Q: The target is GrdX from Caldanaerobacter subterraneus: MKYVIITNNPLVRDKYPQDCEFVVGTIVNVLTRCRDLIHKGYVLMSHPLAGNVKPDCSPFKSVLLKENKGPVDFNSVMIIEECLHKVKEIIEKEGINCIENEKVLNDFAYLDKELIKEAIETFRE

The starting minibinder is: SMFKKIVKVIVKVFAQLSKRPEPFNIDLFGGQSYDIVELLEMLVENADELSGYVSEEDLEELKEVYEELQ

Backbone model:
Amino acid sequence: MKYVIITNNPLVRDKYPQDCEFVVGTIVNVLTRCRDLIHKGYVLMSHPLAGNVKPDCSPFKSVLLKENKGPVDFNSVMIIEECLHKVKEIIEKEGINCIENEKVLNDFAYLDKELIKEAIETFRE
Amino acid sequence: SMFKKIVKVIVKVFAQLSKRPEPFNIDLFGGQSYDIVELLEMLVENADELSGYVSEEDLEELKEVYEELQ
Repeated sequence: MKYVIITNNPLVRDKYPQDCEFVVGTIVNVLTRCRDLIHKGYVLMSHPLAGNVKPDCSPFKSVLLKENKGPVDFNSVMIIEECLHKVKEIIEKEGINCIENEKVLNDFAYLDKELIKEAIETFRE
Repeated sequence: SMFKKIVKVIVKVFAQLSKRPEPFNIDLFGGQSYDIVELLEMLVENADELSGYVSEEDLEELKEVYEELQ
């Protein structure tokens, strides 16, 4: 069973180089790429906002998808559209979170990596 | 290390929250988190809201890690 990680997090790219697609950009760019893949038959295996209590807290997002050779997964479409709507709504009201402190950025990158690691381990069970 | 303890308890909480297919209402937690310690504090402050979704054992561990920082 083939899976892919869609991520803007360099630590995730470096940890899973064979299994990830790196996205340059914000959370919106990551989720938009996930939506494109869902319409090509991929299925969400992790919730796109999992681990983001408030999406403007961390600039990093990693999402686990599996390739499915069937019809478009309606549940995945509903979830990704809800996630995109929520993120865009927050950005409209509060702006994009611009963390300039390198230590804080590295800490959030590490948290995102550990969260996707947990999702992958659960998927492989 | 203390940092890894903080991350481990946060991951345990978020992993349990992510088991639901429906989006959890992120706006209920309020406030902004500017670093990992502030994220931990926010989760502790909202532990009562998490009680139905996160095991009491993991919530207690979360609170214990936060107390250790004080």

How does it sit?

A: The binder's first helix lays Phe3, Val7, Ile10, Val11 and Ala15 along the target helix spanning Asp107 to Glu118, joined by binder Ile36. Its second helix reaches the target's His47 to Lys54 loop. All structures and binding effects here are computed, and only experiments could confirm them.

Q: What does the binder candidate p.Val7Tyr + p.Gln32Tyr do?

A: Val7 rests against target Tyr110, Leu111 and Glu114; Gln32 grazes target Lys54. The pair is predicted to be strongly damaging. No reliable pose emerges, perhaps because tyrosine crowds the helices.

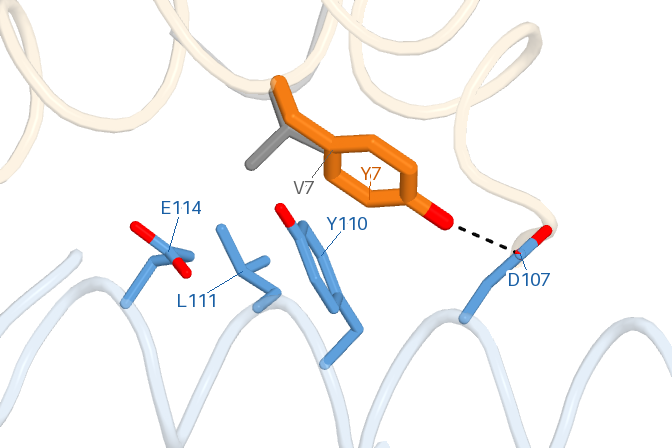
Replacement p.Val7Tyr is shown, old side chain gray and new orange, with target Asp107, Tyr110, Leu111 and Glu114 in blue. Each close-up shows one of several predicted models, with close polar atoms joined by dashes; the description keeps to bonds found in a majority of the models.

Q: And p.Phe3Lys + p.Gly31Asn + p.Leu39Ile + p.Met42Leu?

A: Phe3 covers target Asp107 and Tyr110, and Gly31's backbone hydrogen-bonds to target Lys54. Leu39 and Met42 brush target Val53, the former also Leu111. The predicted effect is strongly negative. Lys3 pairs with target Asp107, Asn31 adds a bond to target Lys54, and Ile39 meets target Phe108. However, binder position 3 loses Tyr110 and binder Ile36 loses Phe108 and Leu111, suggesting that lost packing outweighs the polar gains.

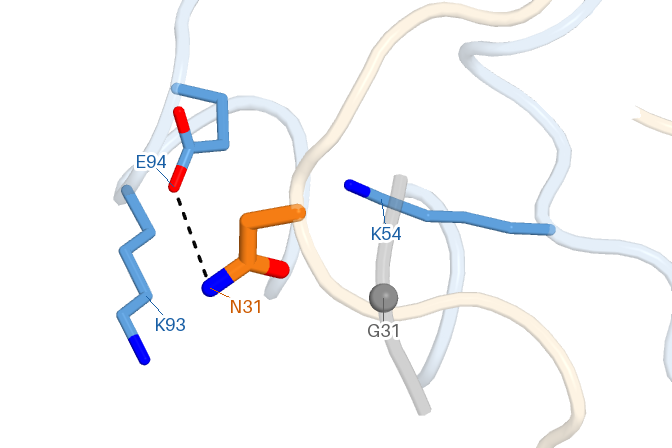
Replacement p.Gly31Asn appears with target Lys54, Lys93 and Glu94, the old binder overlaid on the new pose.

Q: What about p.Ser33Asp + p.Asp58Val?

A: Ser33 grazes target Cys57, while Asp58 has no stable partner. This is predicted to be tolerated, leaving the baseline unchanged. The pose moves, but neither new residue holds the target, which may explain the neutral result.

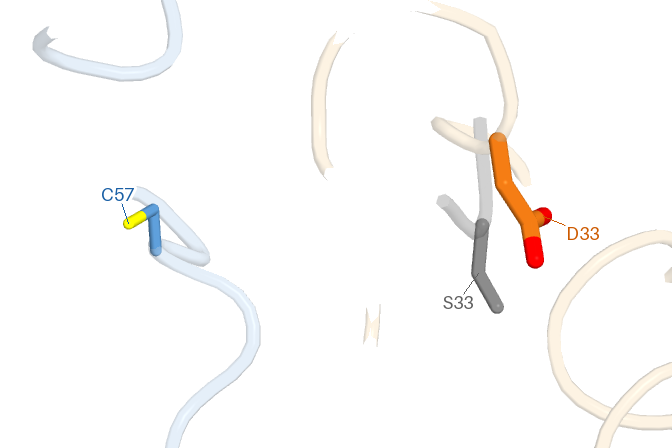
Replacement p.Ser33Asp appears with target Cys57.

Q: How does p.Phe3Tyr + p.Val11Leu + p.Phe14Met + p.Ile26Val fare?

A: Phe3 meets target Asp107 and Tyr110; Val11, target Glu114, Leu115 and Glu118; Phe14, target Gly51, Val53 and Leu115; Ile26, target Leu49. The set is predicted to be severely damaging, with no dependable pose. Even conservative replacements may together spoil a close fit.

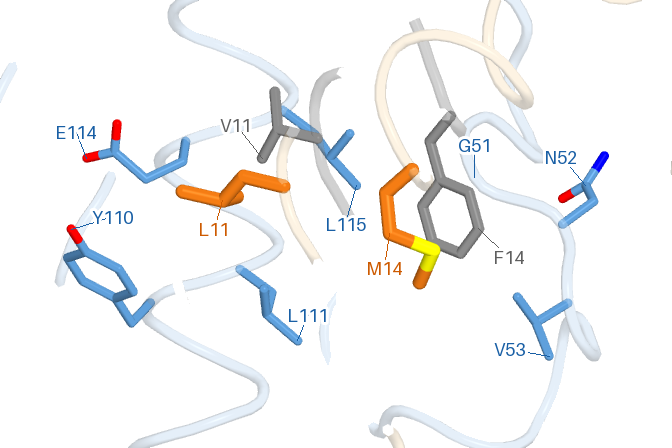
Replacements p.Val11Leu + p.Phe14Met appear with target Gly51, Val53, Leu111, Glu114 and Leu115.

Q: And p.Phe3Asn + p.Leu39Met?

A: Phe3 lies against target Asp107 and Tyr110; Leu39 skims target Val53 and Leu111. The predicted effect is sharply negative. Met39 reaches target Phe108 and Leu111, but Asn3 only brushes target Asp107, and binder Ile36 loses Leu111. Removing the aromatic ring plausibly contributes.

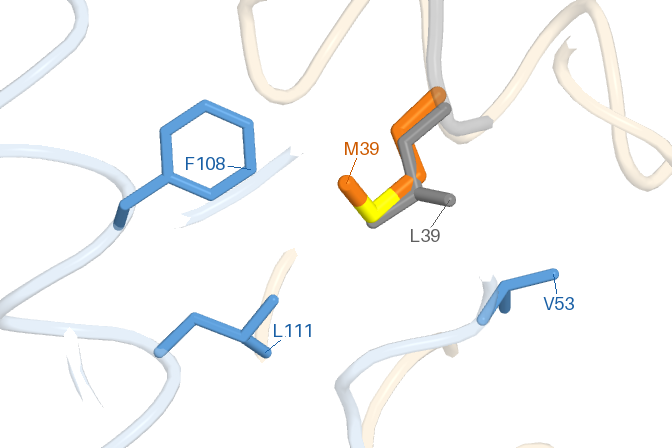
Replacement p.Leu39Met is drawn with target Val53, Phe108 and Leu111.

Q: What of p.Phe24Ile + p.Leu39Gly?

A: Phe24 lightly contacts target Lys86, as Leu39 does target Val53 and Leu111. This candidate is predicted to be damaging. Those contacts fade and the binder shifts; glycine may destabilize its third helix.

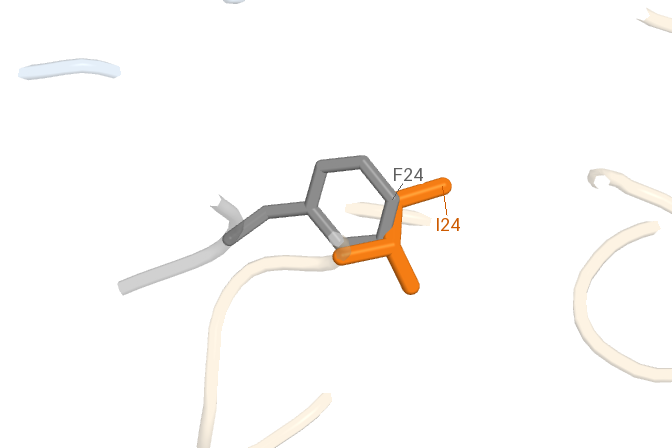
Replacement p.Phe24Ile is shown with no target residue near enough to draw.

Q: What happens with p.Phe14Gln + p.Ser33Trp?

A: Phe14 sits against target Gly51, Val53 and Leu115; Ser33 skims target Cys57. The predicted effect is strongly negative. Gln14 loses target Val53, although Trp33 meets target Asn52 and Val53 and bonds backbone to backbone with Lys54. The contacts do not readily explain so large a drop.

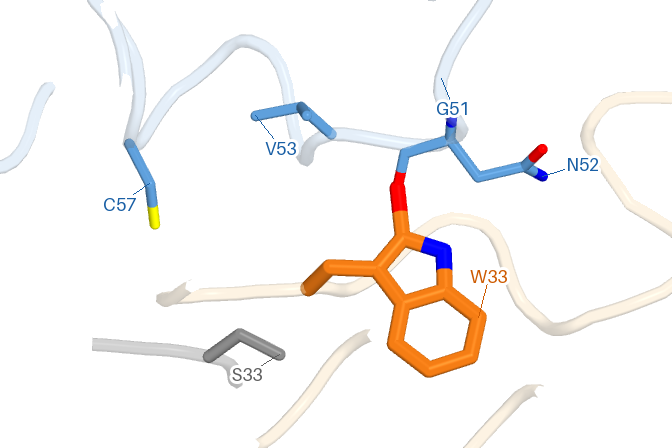
Replacement p.Ser33Trp appears with target Gly51, Asn52, Val53 and Cys57.

Q: And p.Val11Lys + p.Gly31Asp?

A: Val11 nestles among target Glu114, Leu115 and Glu118; Gly31's backbone bonds to target Lys54. The pair is predicted to be severely damaging, leaving no trustworthy pose. Despite the nearby glutamates, the site may need compact nonpolar packing, though losing glycine could also matter.

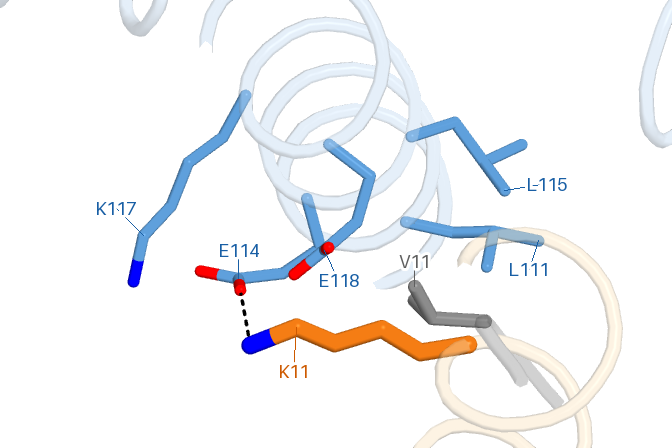
Replacement p.Val11Lys is drawn with target Leu111, Glu114, Leu115, Lys117 and Glu118.

Q: What about p.Gln32Gly + p.Asp35Ser?

A: In the binder's loop, Gln32 grazes target Lys54 and Asp35 rests on target Val104. This is predicted to be advantageous and becomes the baseline. Gly32 brushes target Cys57, Ser35 brushes target Val104 and Phe108, and binder Ser18 gains a backbone hydrogen bond with target His47. Smaller loop residues may let the binder settle differently.

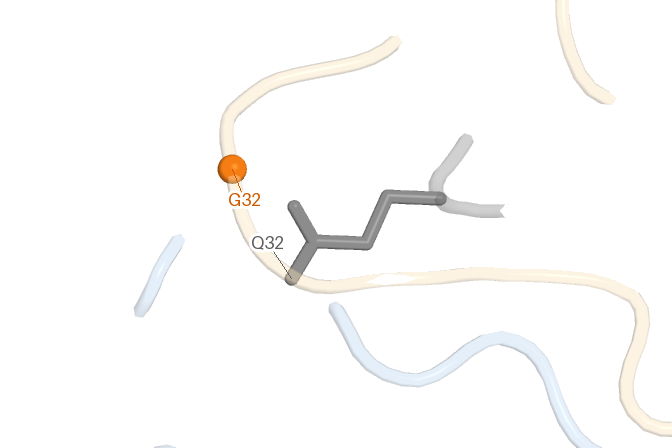
Replacement p.Gln32Gly is shown, the old binder overlaid on the new pose, with no target residue near enough to draw.

Q: How does p.Phe14Glu + p.Pro21Leu + p.Gly30Ala + p.Ser33Ala fare?

A: Phe14 now meets target Ala50 and Leu115. Pro21 skims target His47, Asn75 and Ile79; Gly30, target Glu94; Ser33, target Cys98. The predicted effect is positive, and all four carry forward. Leu21 lies along target Leu44 through His47, its backbone bonding to Asn75. Glu14 meets target Gly51 and Leu115, Ala33 grazes target Val53, Lys54, Cys57 and Phe108, and Ala30 has no stable partner. Binder Ala15 gains packing against target Glu118, and binder Ser18 another bond to His47. Leucine's reach is a plausible cause, but no candidate isolates it.

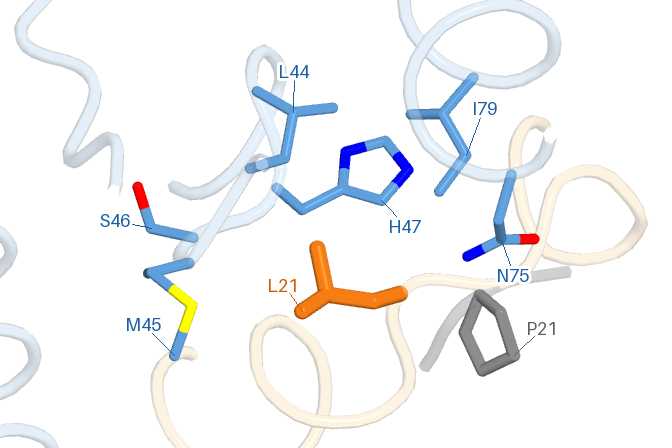
Replacement p.Pro21Leu appears with target Leu44, Met45, Ser46, His47, Asn75 and Ile79.

Q: And p.Phe29Lys + p.Ala33Ile?

A: Phe29 covers target Leu49 and Ala50; Ala33 has those light contacts around target Lys54. The pair is predicted to be tolerated, and the baseline stays. Lys29 disengages while Ile33 presses against target Lys54 and Cys57, so loss and gain may cancel.

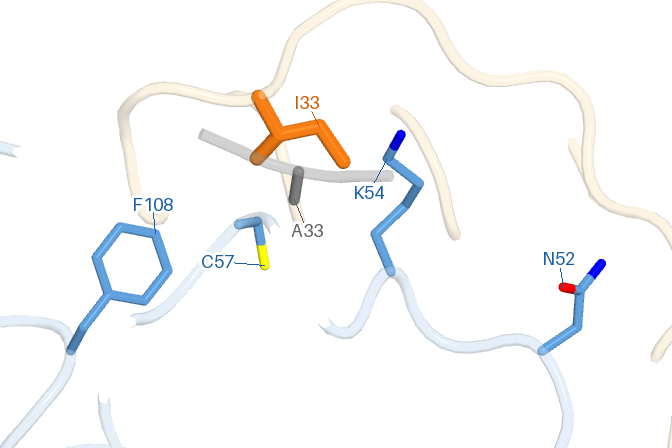
Replacement p.Ala33Ile is drawn with target Asn52, Lys54, Cys57 and Phe108.

Q: What of p.Phe3Lys + p.Val11Trp + p.Lys19Leu + p.Ile36Arg?

A: Phe3 and Val11 hold the target helix, Lys19 meets target Thr122, and Ile36 covers target Asp107, Phe108 and Leu111. The predicted effect is strongly negative, with no reliable pose. Added charge and bulk probably disrupt the nonpolar face.

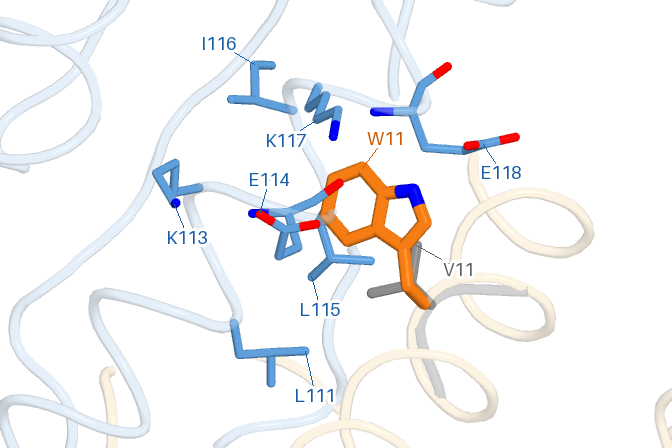
Replacement p.Val11Trp is overlaid on the earlier pose, with target Leu111 and Lys113 through Glu118.

Q: What does p.Lys4Glu + p.Ser18Gln do?

A: Lys4 grazes target Tyr110; Ser18 hydrogen-bonds to target His47's backbone. This is predicted to be damaging. Glu4 makes no lasting contact, and Gln18 rests on target Ala50 instead. Binder Val7 loses target Leu111, and binder Leu21 loses target Leu44. Glutamine may be too long to reproduce serine's bond.

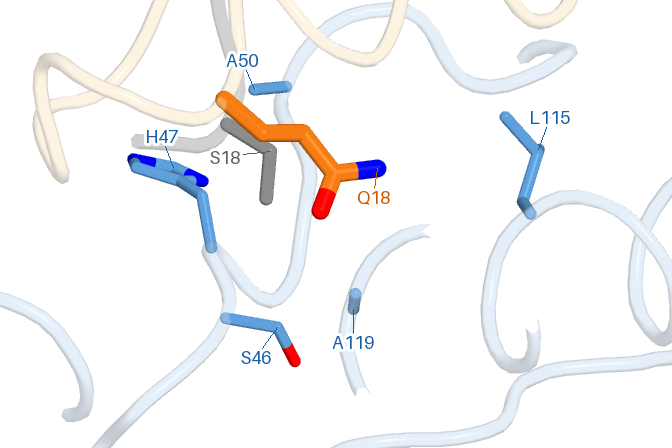
Replacement p.Ser18Gln appears with target Ser46, His47, Ala50, Leu115 and Ala119.

Q: And p.Phe3His + p.Phe29His?

A: Phe3 covers target Asp107 and Tyr110; Phe29, target Leu49 and Ala50. The predicted effect is negative. His3 hydrogen-bonds to target Asp107 but loses Tyr110, and His29 keeps only target Leu49. Binder Val7 and Ile36 also shed contacts. Smaller, more polar rings seem to cover these surfaces less well.

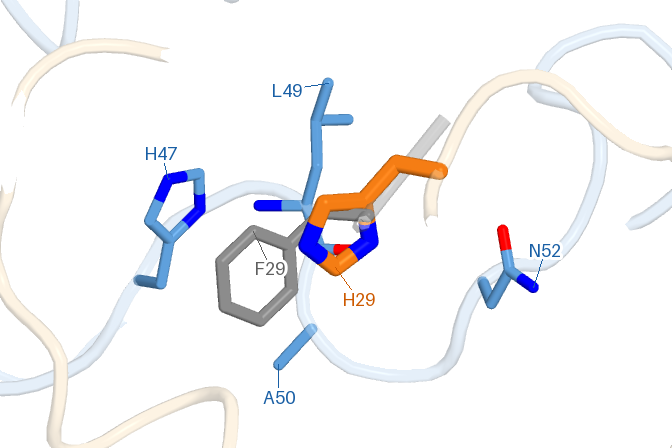
Replacement p.Phe29His is drawn with target His47, Leu49, Ala50 and Asn52.

Q: How about p.Lys4Val + p.Val11Trp?

A: Lys4 skims target Tyr110, while Val11 fits among target Glu114, Leu115 and Glu118. This is predicted to be severely damaging. No dependable pose appears, as with every larger residue tried at binder position 11, suggesting limited room.

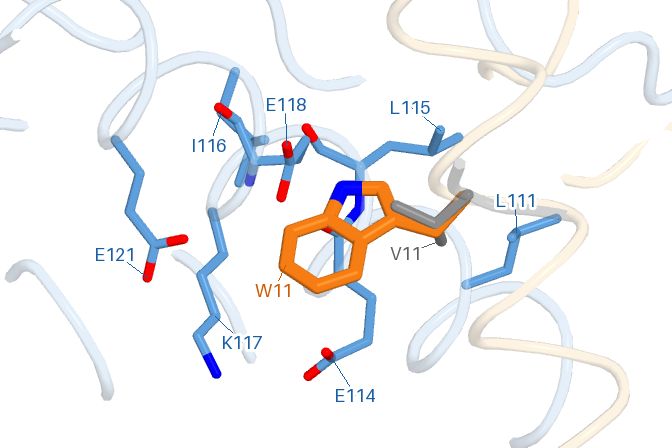
Replacement p.Val11Trp is overlaid on the earlier pose, with target Leu111, Glu114 through Glu118, and Glu121.

Q: What happens with p.Asn25Phe + p.Tyr34Glu?

A: Asn25, in the second helix, has no stable partner; loop residue Tyr34 leans on target Cys57. The pair is predicted to be advantageous and joins the baseline. Phe25 grazes target His47, Glu34 forms a salt bridge with target Lys54, and binder Ile26 gains target Glu82. Charge pairing may help, though the replacements' effects cannot be separated.

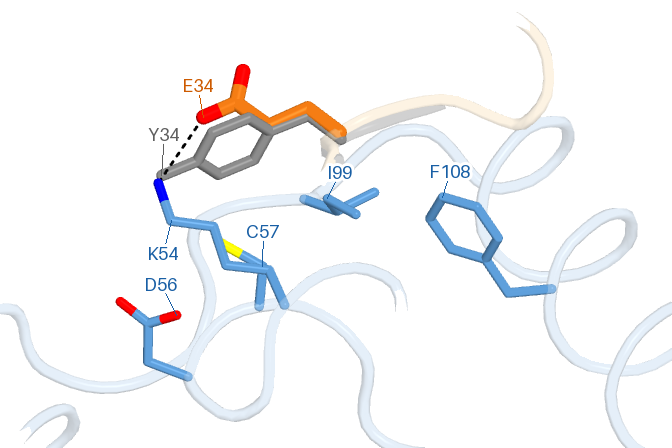
Replacement p.Tyr34Glu appears with target Lys54, Asp56, Cys57, Ile99 and Phe108.

Q: Which design comes out best?

A: This last baseline, predicted to be far better than the start: SMFKKIVKVIVKVEAQLSKRLEPFFIDLFAGGAESIVELLEMLVENADELSGYVSEEDLEELKEVYEELQ

It carries p.Phe14Glu + p.Pro21Leu + p.Asn25Phe + p.Gly30Ala + p.Gln32Gly + p.Ser33Ala + p.Tyr34Glu + p.Asp35Ser.

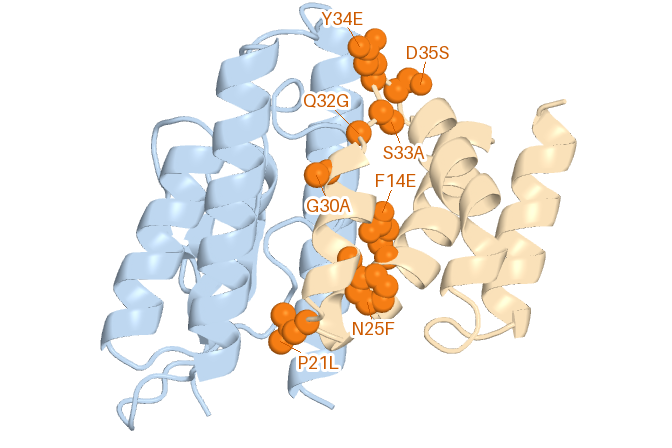
The final complex shows the target pale blue, the binder pale orange and the changed side chains as orange spheres.

Q: What does this target want from a binder?

A: The predictions favor a nonpolar face against the target's Asp107 to Glu118 helix: phenylalanine at binder position 3, compact valines at 7 and 11, and isoleucine at 36. Along the target's loop, they favor hydrophobic binder Leu21, Ile26 and Phe29, with hydrogen bonds from binder Glu14, Ser18 and Gly32 to the backbones of target Gly51, His47 and Val53, respectively. Acidic binder Glu34 and Asp27 complement target Lys54 and Lys86.

They disfavor enlarging either valine, putting polar residues at binder positions 3 or 36, lengthening Ser18, and replacing Gly31 or Leu39. Because every candidate combines replacements, these preferences for individual positions remain inferences.